Q: The target is a VOC family protein from an unclassified Shewanella: MKVQQKAPALTGIDHLHLYVENKQAALEWYKNILGFSPVDTLADWNTESGPLTIEDASGIIHLALFTRDIQPPVTSIAFKTSGEQFLLWLIHFAHQKIKLRVADHQVSWSIYFKDPDGNMHEITTSEHKFVTDNIKQ

The starting minibinder is: MTLEYFLEIVKSILKDVEIEREDEDENGKRIEVKIKSKNGKYFVFIFRKDGDDLELEEVKILD

Where do they meet?

A: The binder's helix, the following loop and two strands cover a hydrophobic helical patch formed by the target's Leu87, Leu88, Leu90 and Ile91. Binder Lys41 forms a salt bridge with target Glu84, while binder Ile13 and Lys15 pair backbone to backbone with Lys136 and Asn134 near the target's C-terminus. These structures and the effects of every sequence change are computed, not measured.

Q: What does L14R+F45A+V59A do?

A: It is predicted to be very damaging. Binder Leu14, in the loop, touches target Leu87 and Ile91, while strand residues Phe45 and Val59 meet Ile91 and Leu88 respectively. The variant has no reliable placement, plausibly because it puts a charge on a greasy patch while stripping away nonpolar cover.

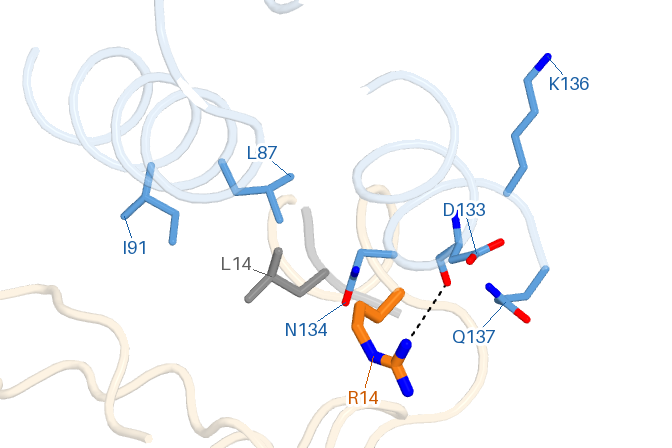
L14R near target Leu87 and Ile91, with the old side chain gray, the new one orange and target residues blue. The close-ups each come from a single predicted structure, whose polar contacts are dashed; the text counts only contacts that most of the models share.

Q: How about I13N+L14I+K15H?

A: The modelled interface deteriorates. This binder stretch normally covers target Leu87, Leu90 and Ile91 and hydrogen-bonds to the C-terminal segment. The new contacts are uncertain. Polar asparagine may suit the patch poorly, but any of the three replacements could contribute.

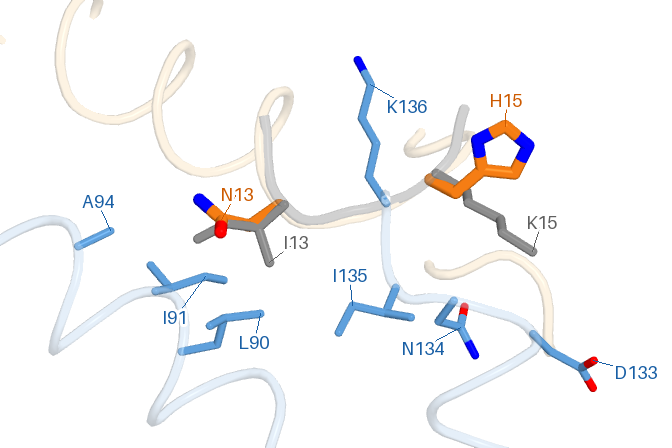
I13N and K15H with target Leu90, Ile91, Asn134 and Lys136.

Q: And F6V+K41H?

A: That is a predicted loss, with no dependable binding arrangement. Valine probably lacks the reach of binder Phe6 from the helix to target Ile91. Histidine, short and mostly neutral, is an unlikely substitute for strand residue Lys41 against target Glu84.

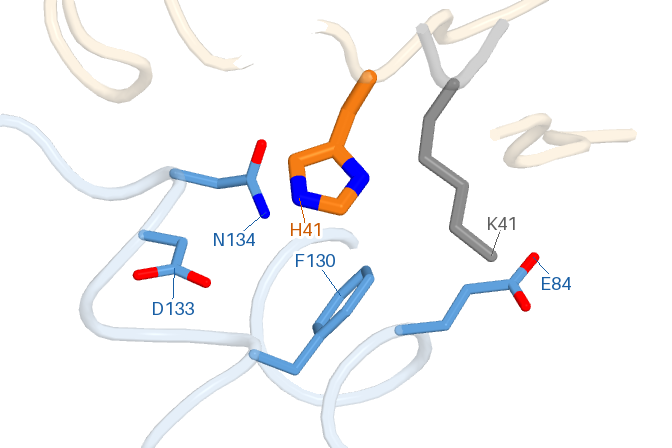
K41H beside target Glu84 and Phe130.

Q: What comes of I9M+F45D?

A: It is predicted to impair binding. Binder Ile9, on the helix, lies against target Ala94 and His95, and Phe45 against Ile91. The variant cannot be placed with confidence, though burying aspartate's charge where a phenyl ring sat is a likely cost.

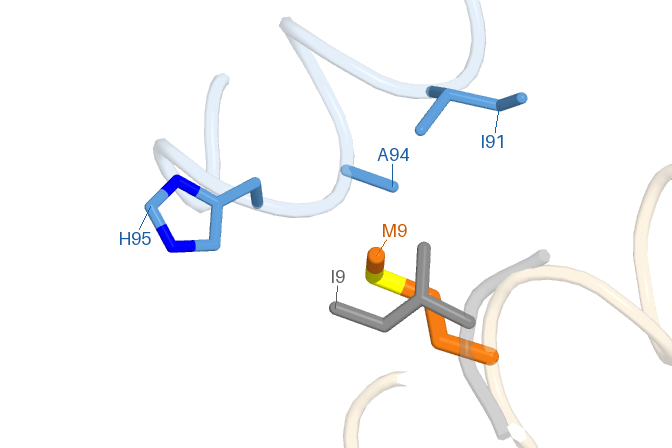
I9M near target Ile91, Ala94 and His95.

Q: What about K15R+N39T+I61F?

A: It is predicted to be tolerated, with no real change, so the starting design stays. Binder Arg15 keeps the hydrogen bonds to the target backbone at Thr132 and Asn134 and adds one at Ile135, but loses lysine's packing. Loop residue Thr39 only grazes the target, as asparagine does, and strand residue Phe61 meets the same Glu84 and Leu88 as isoleucine.

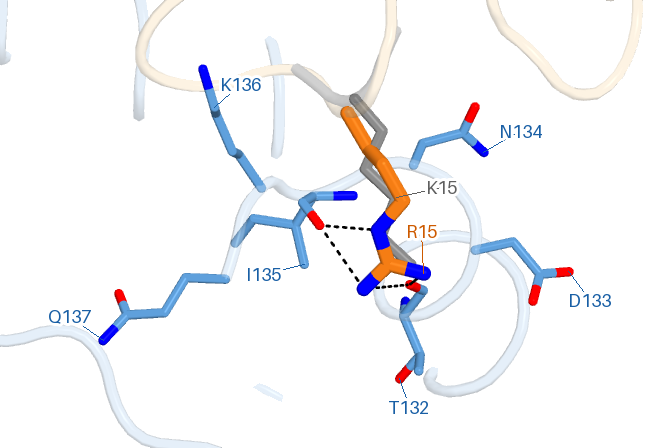
K15R along target residues Thr132 to Gln137.

Q: How does I9H+L14W fare?

A: The modelled interface improves, making this the best design so far. Binder Trp14 keeps leucine's contacts with target Leu87 and Ile91, reaches Leu88 too, and hydrogen-bonds to the Leu87 backbone. Binder Phe43 also gains contact with Leu87, whereas His9 only brushes Ile91 and Ala94. Tryptophan, a broad nonpolar ring carrying a hydrogen-bond donor, looks the likelier contributor, although the round does not separate the two.

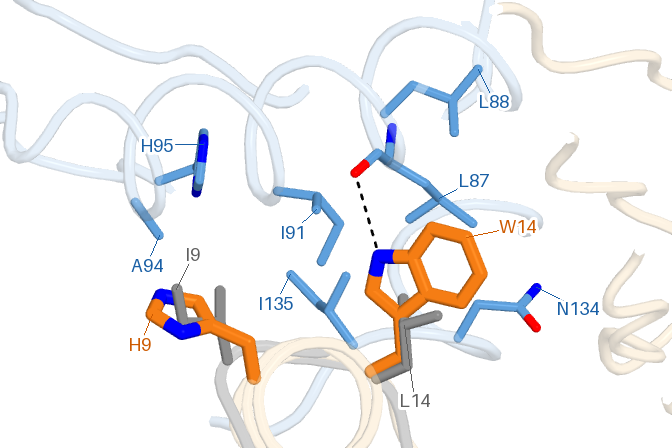
L14W and I9H with target Leu87, Leu88, Ile91 and Ala94.

Q: On that background, what does K15R+N39L+F43L do?

A: It brings a large predicted loss, and no convincing complex emerges. Beforehand, binder Lys15 holds the target's C-terminal segment, Asn39 rests on Phe130, and strand residue Phe43 spans Glu84, Leu87 and Leu88. Since K15R is tolerated in an earlier combination, suspicion falls more on the two leucines.

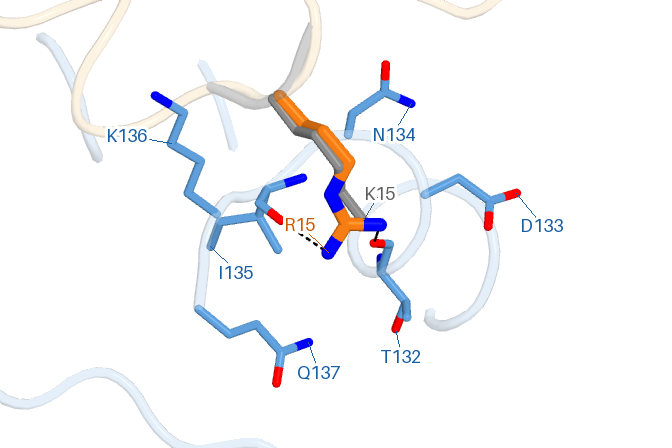
K15R near target Thr132, Asn134 and Ile135.

Q: And K38P+I61V?

A: The pair is predicted to be damaging. In the binder loop, Pro38 touches target Asn134 but loses the backbone hydrogen bond that Lys38 makes to it, perhaps because proline has no amide hydrogen. The shorter Val61 keeps target Glu84 but misses Leu88. Binder Phe43 also loses Leu87, though Lys15 picks up Lys136.

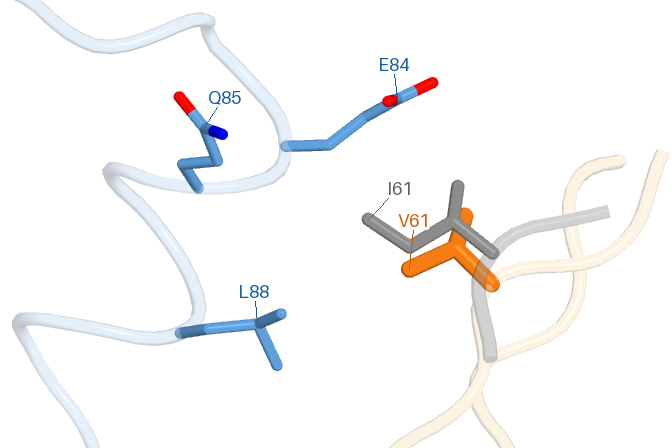
I61V beside target Glu84, Gln85 and Leu88.

Q: What happens with K11E+N39S+L54I?

A: This is a predicted gain, and all three are carried forward. Binder Ser39 trades asparagine's contact with target Phe130 for backbone and side-chain hydrogen bonds to Asn134, which binder Ser37 now bonds to as well. Helix residue Glu11 keeps the backbone bond to target Lys136, and strand position 54 has no lasting target contact either way. A small hydroxyl completing a polar network is a plausible explanation, though serine is not tested alone.

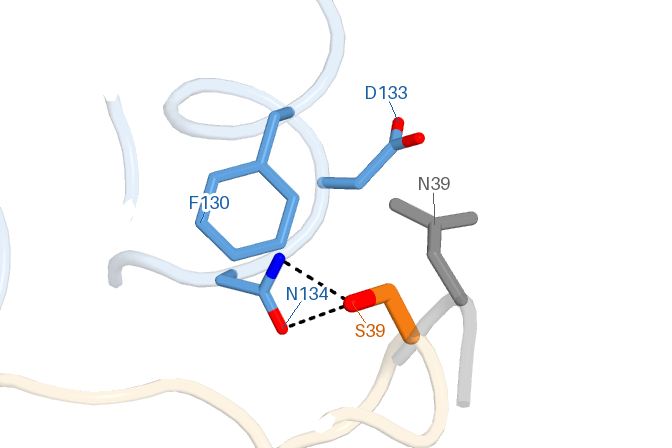
N39S with target Phe130, Asp133 and Asn134.

Q: What about H9I+K15D?

A: It is predicted to be advantageous and becomes the best design so far. Restored binder Ile9 lies against target Ile91 and His95, where histidine meets only Ala94. Binder Asp15 gives up the bond to Thr132, but keeps the backbone pairing with Asn134 and contacts Ile135 and Lys136, whose positive charge may favor it. Binder Tyr5 also gains a hydrogen bond to target Lys97. Either replacement could account for the gain.

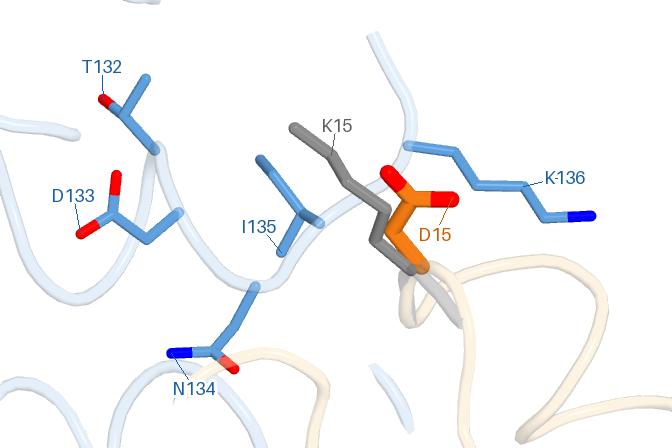
K15D along target residues Thr132 to Lys136.

Q: How does E11Q+S39L+F43I compare?

A: The modelled interface deteriorates sharply, leaving no trustworthy pose. Leucine cannot make binder Ser39's side-chain bond to target Asn134, and isoleucine probably covers Leu87 and Leu88 less well than Phe43. Binder position 11 bonds through its backbone, so glutamine seems a lesser concern.

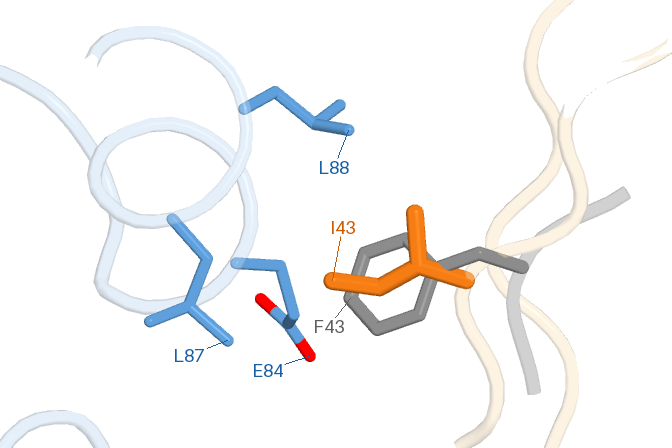
F43I laid onto the earlier design's pose, beside target Glu84, Leu87 and Leu88.

Q: And W14M+I61V?

A: Together they are predicted to impair binding. Binder Met14 merely skims the patch and lacks tryptophan's bond to target Leu87, while Val61 again falls short of Leu88. Binder Asp15 loses Ile135 and Phe43 loses Leu87, suggesting that smaller side chains loosen their neighbours too.

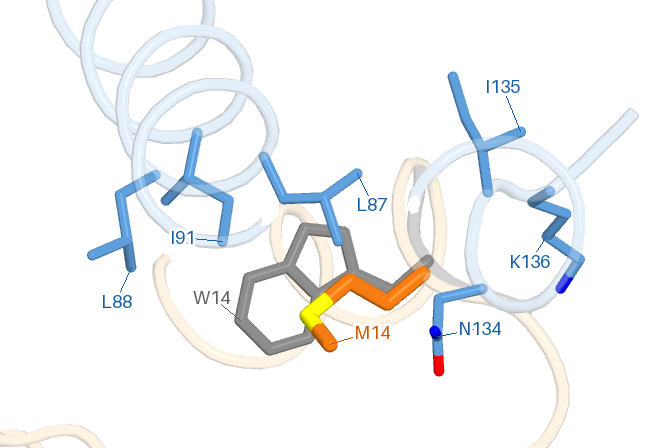
W14M near target Leu87, Leu88 and Ile91.

Q: What does D16N+K60Y+I61V give?

A: A predicted loss. Binder positions 16, in a loop, and 60, on a strand, make no persistent target contact before or after. Val61 once more loses target Leu88. That recurring change suggests isoleucine's extra carbon matters, although I61V never appears alone.

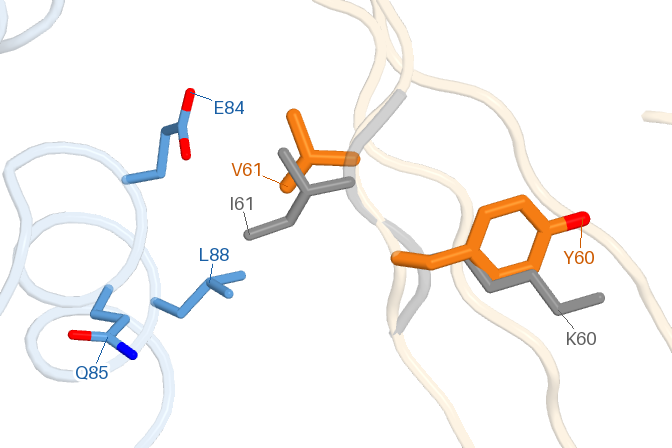
I61V and K60Y with target Glu84, Gln85 and Leu88.

Q: How about I13E+V59E?

A: This round is predicted to be damaging. Binder Glu13 keeps its backbone pairing with target Lys136 and its contact with Ile91, but swaps Leu90 for Ala94. Binder Glu59 still touches Leu88, and Asp15 loses Ile135. With most contacts surviving, the cost may lie in pulling carboxylates out of water onto a nonpolar surface.

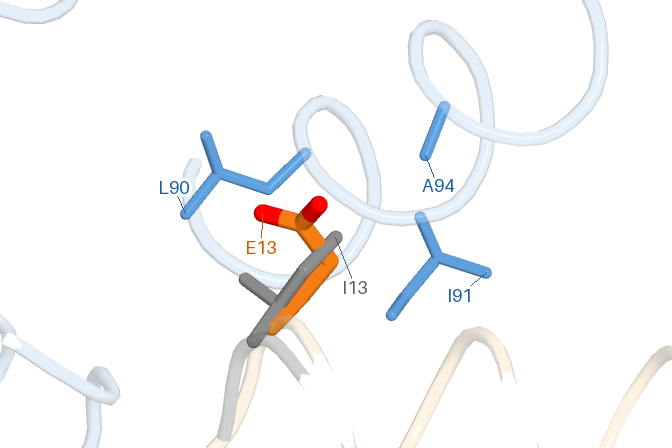
I13E beside target Leu90, Ile91 and Ala94.

Q: What is the effect of S39V+K41M?

A: It is predicted to impair binding severely, and the binder's position becomes uncertain. Both replacements remove polar groups: the hydroxyl of binder Ser39 that bonds to target Asn134, and the charge of Lys41 that pairs with Glu84. This edge of the site seems to need polar partners.

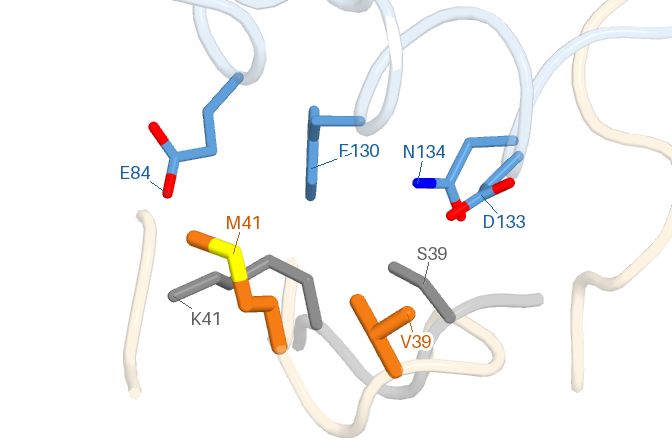
K41M and S39V laid onto the earlier design's pose, near target Glu84, Phe130 and Asn134.

Q: And F6V+K41R+F43A?

A: The predicted loss is large, with no credible docked arrangement. Shrinking binder Phe6 and Phe43 presumably uncovers target Ile91, Leu87 and Leu88. Arginine preserves the charge that Lys41 offers target Glu84, but its own effect cannot be separated.

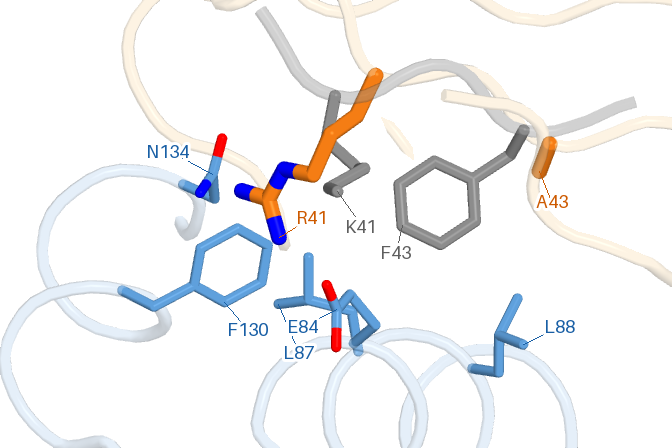
K41R and F43A laid onto the earlier design's pose, with target Glu84, Leu87, Leu88 and Phe130.

Q: Which design is best overall?

A: The one from the H9I+K15D round, a large predicted gain over the start with a confidently modelled interface. It carries K11E+L14W+K15D+N39S+L54I, with position 9 back to isoleucine: MTLEYFLEIVESIWDDVEIEREDEDENGKRIEVKIKSKSGKYFVFIFRKDGDDIELEEVKILD

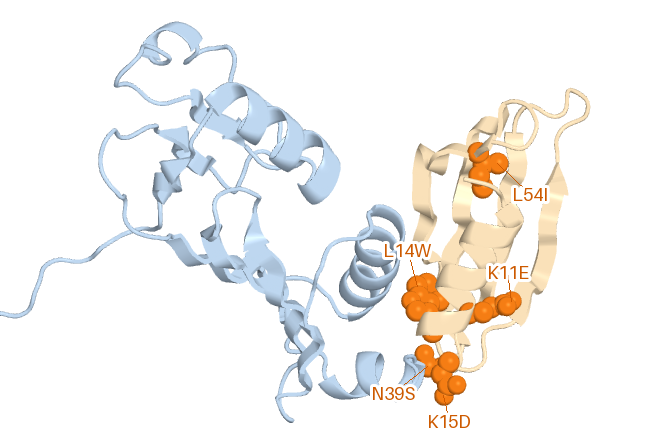
The final complex, with the target pale blue, the binder pale orange and side chains that differ from the start as orange spheres.

Q: So what does this target want from a binder?

A: The predictions favor generous nonpolar cover over target Leu87, Leu88, Leu90 and Ile91. The binder supplies it with Trp14, which also bonds to the target backbone, aromatic Phe6, Phe43 and Phe45, and branched Ile9, Val10, Ile13, Val59 and Ile61. At the rim they favor a positive side chain at binder position 41 for target Glu84, small hydroxyls at 37 and 39 for Asn134, and backbone pairing from Ile13 and Asp15 to Lys136 and Asn134. Because the replacements come in groups, these preferences are inferences, but they argue against shrinking the central side chains, putting charges on the hydrophobic patch, or making positions 39 and 41 nonpolar.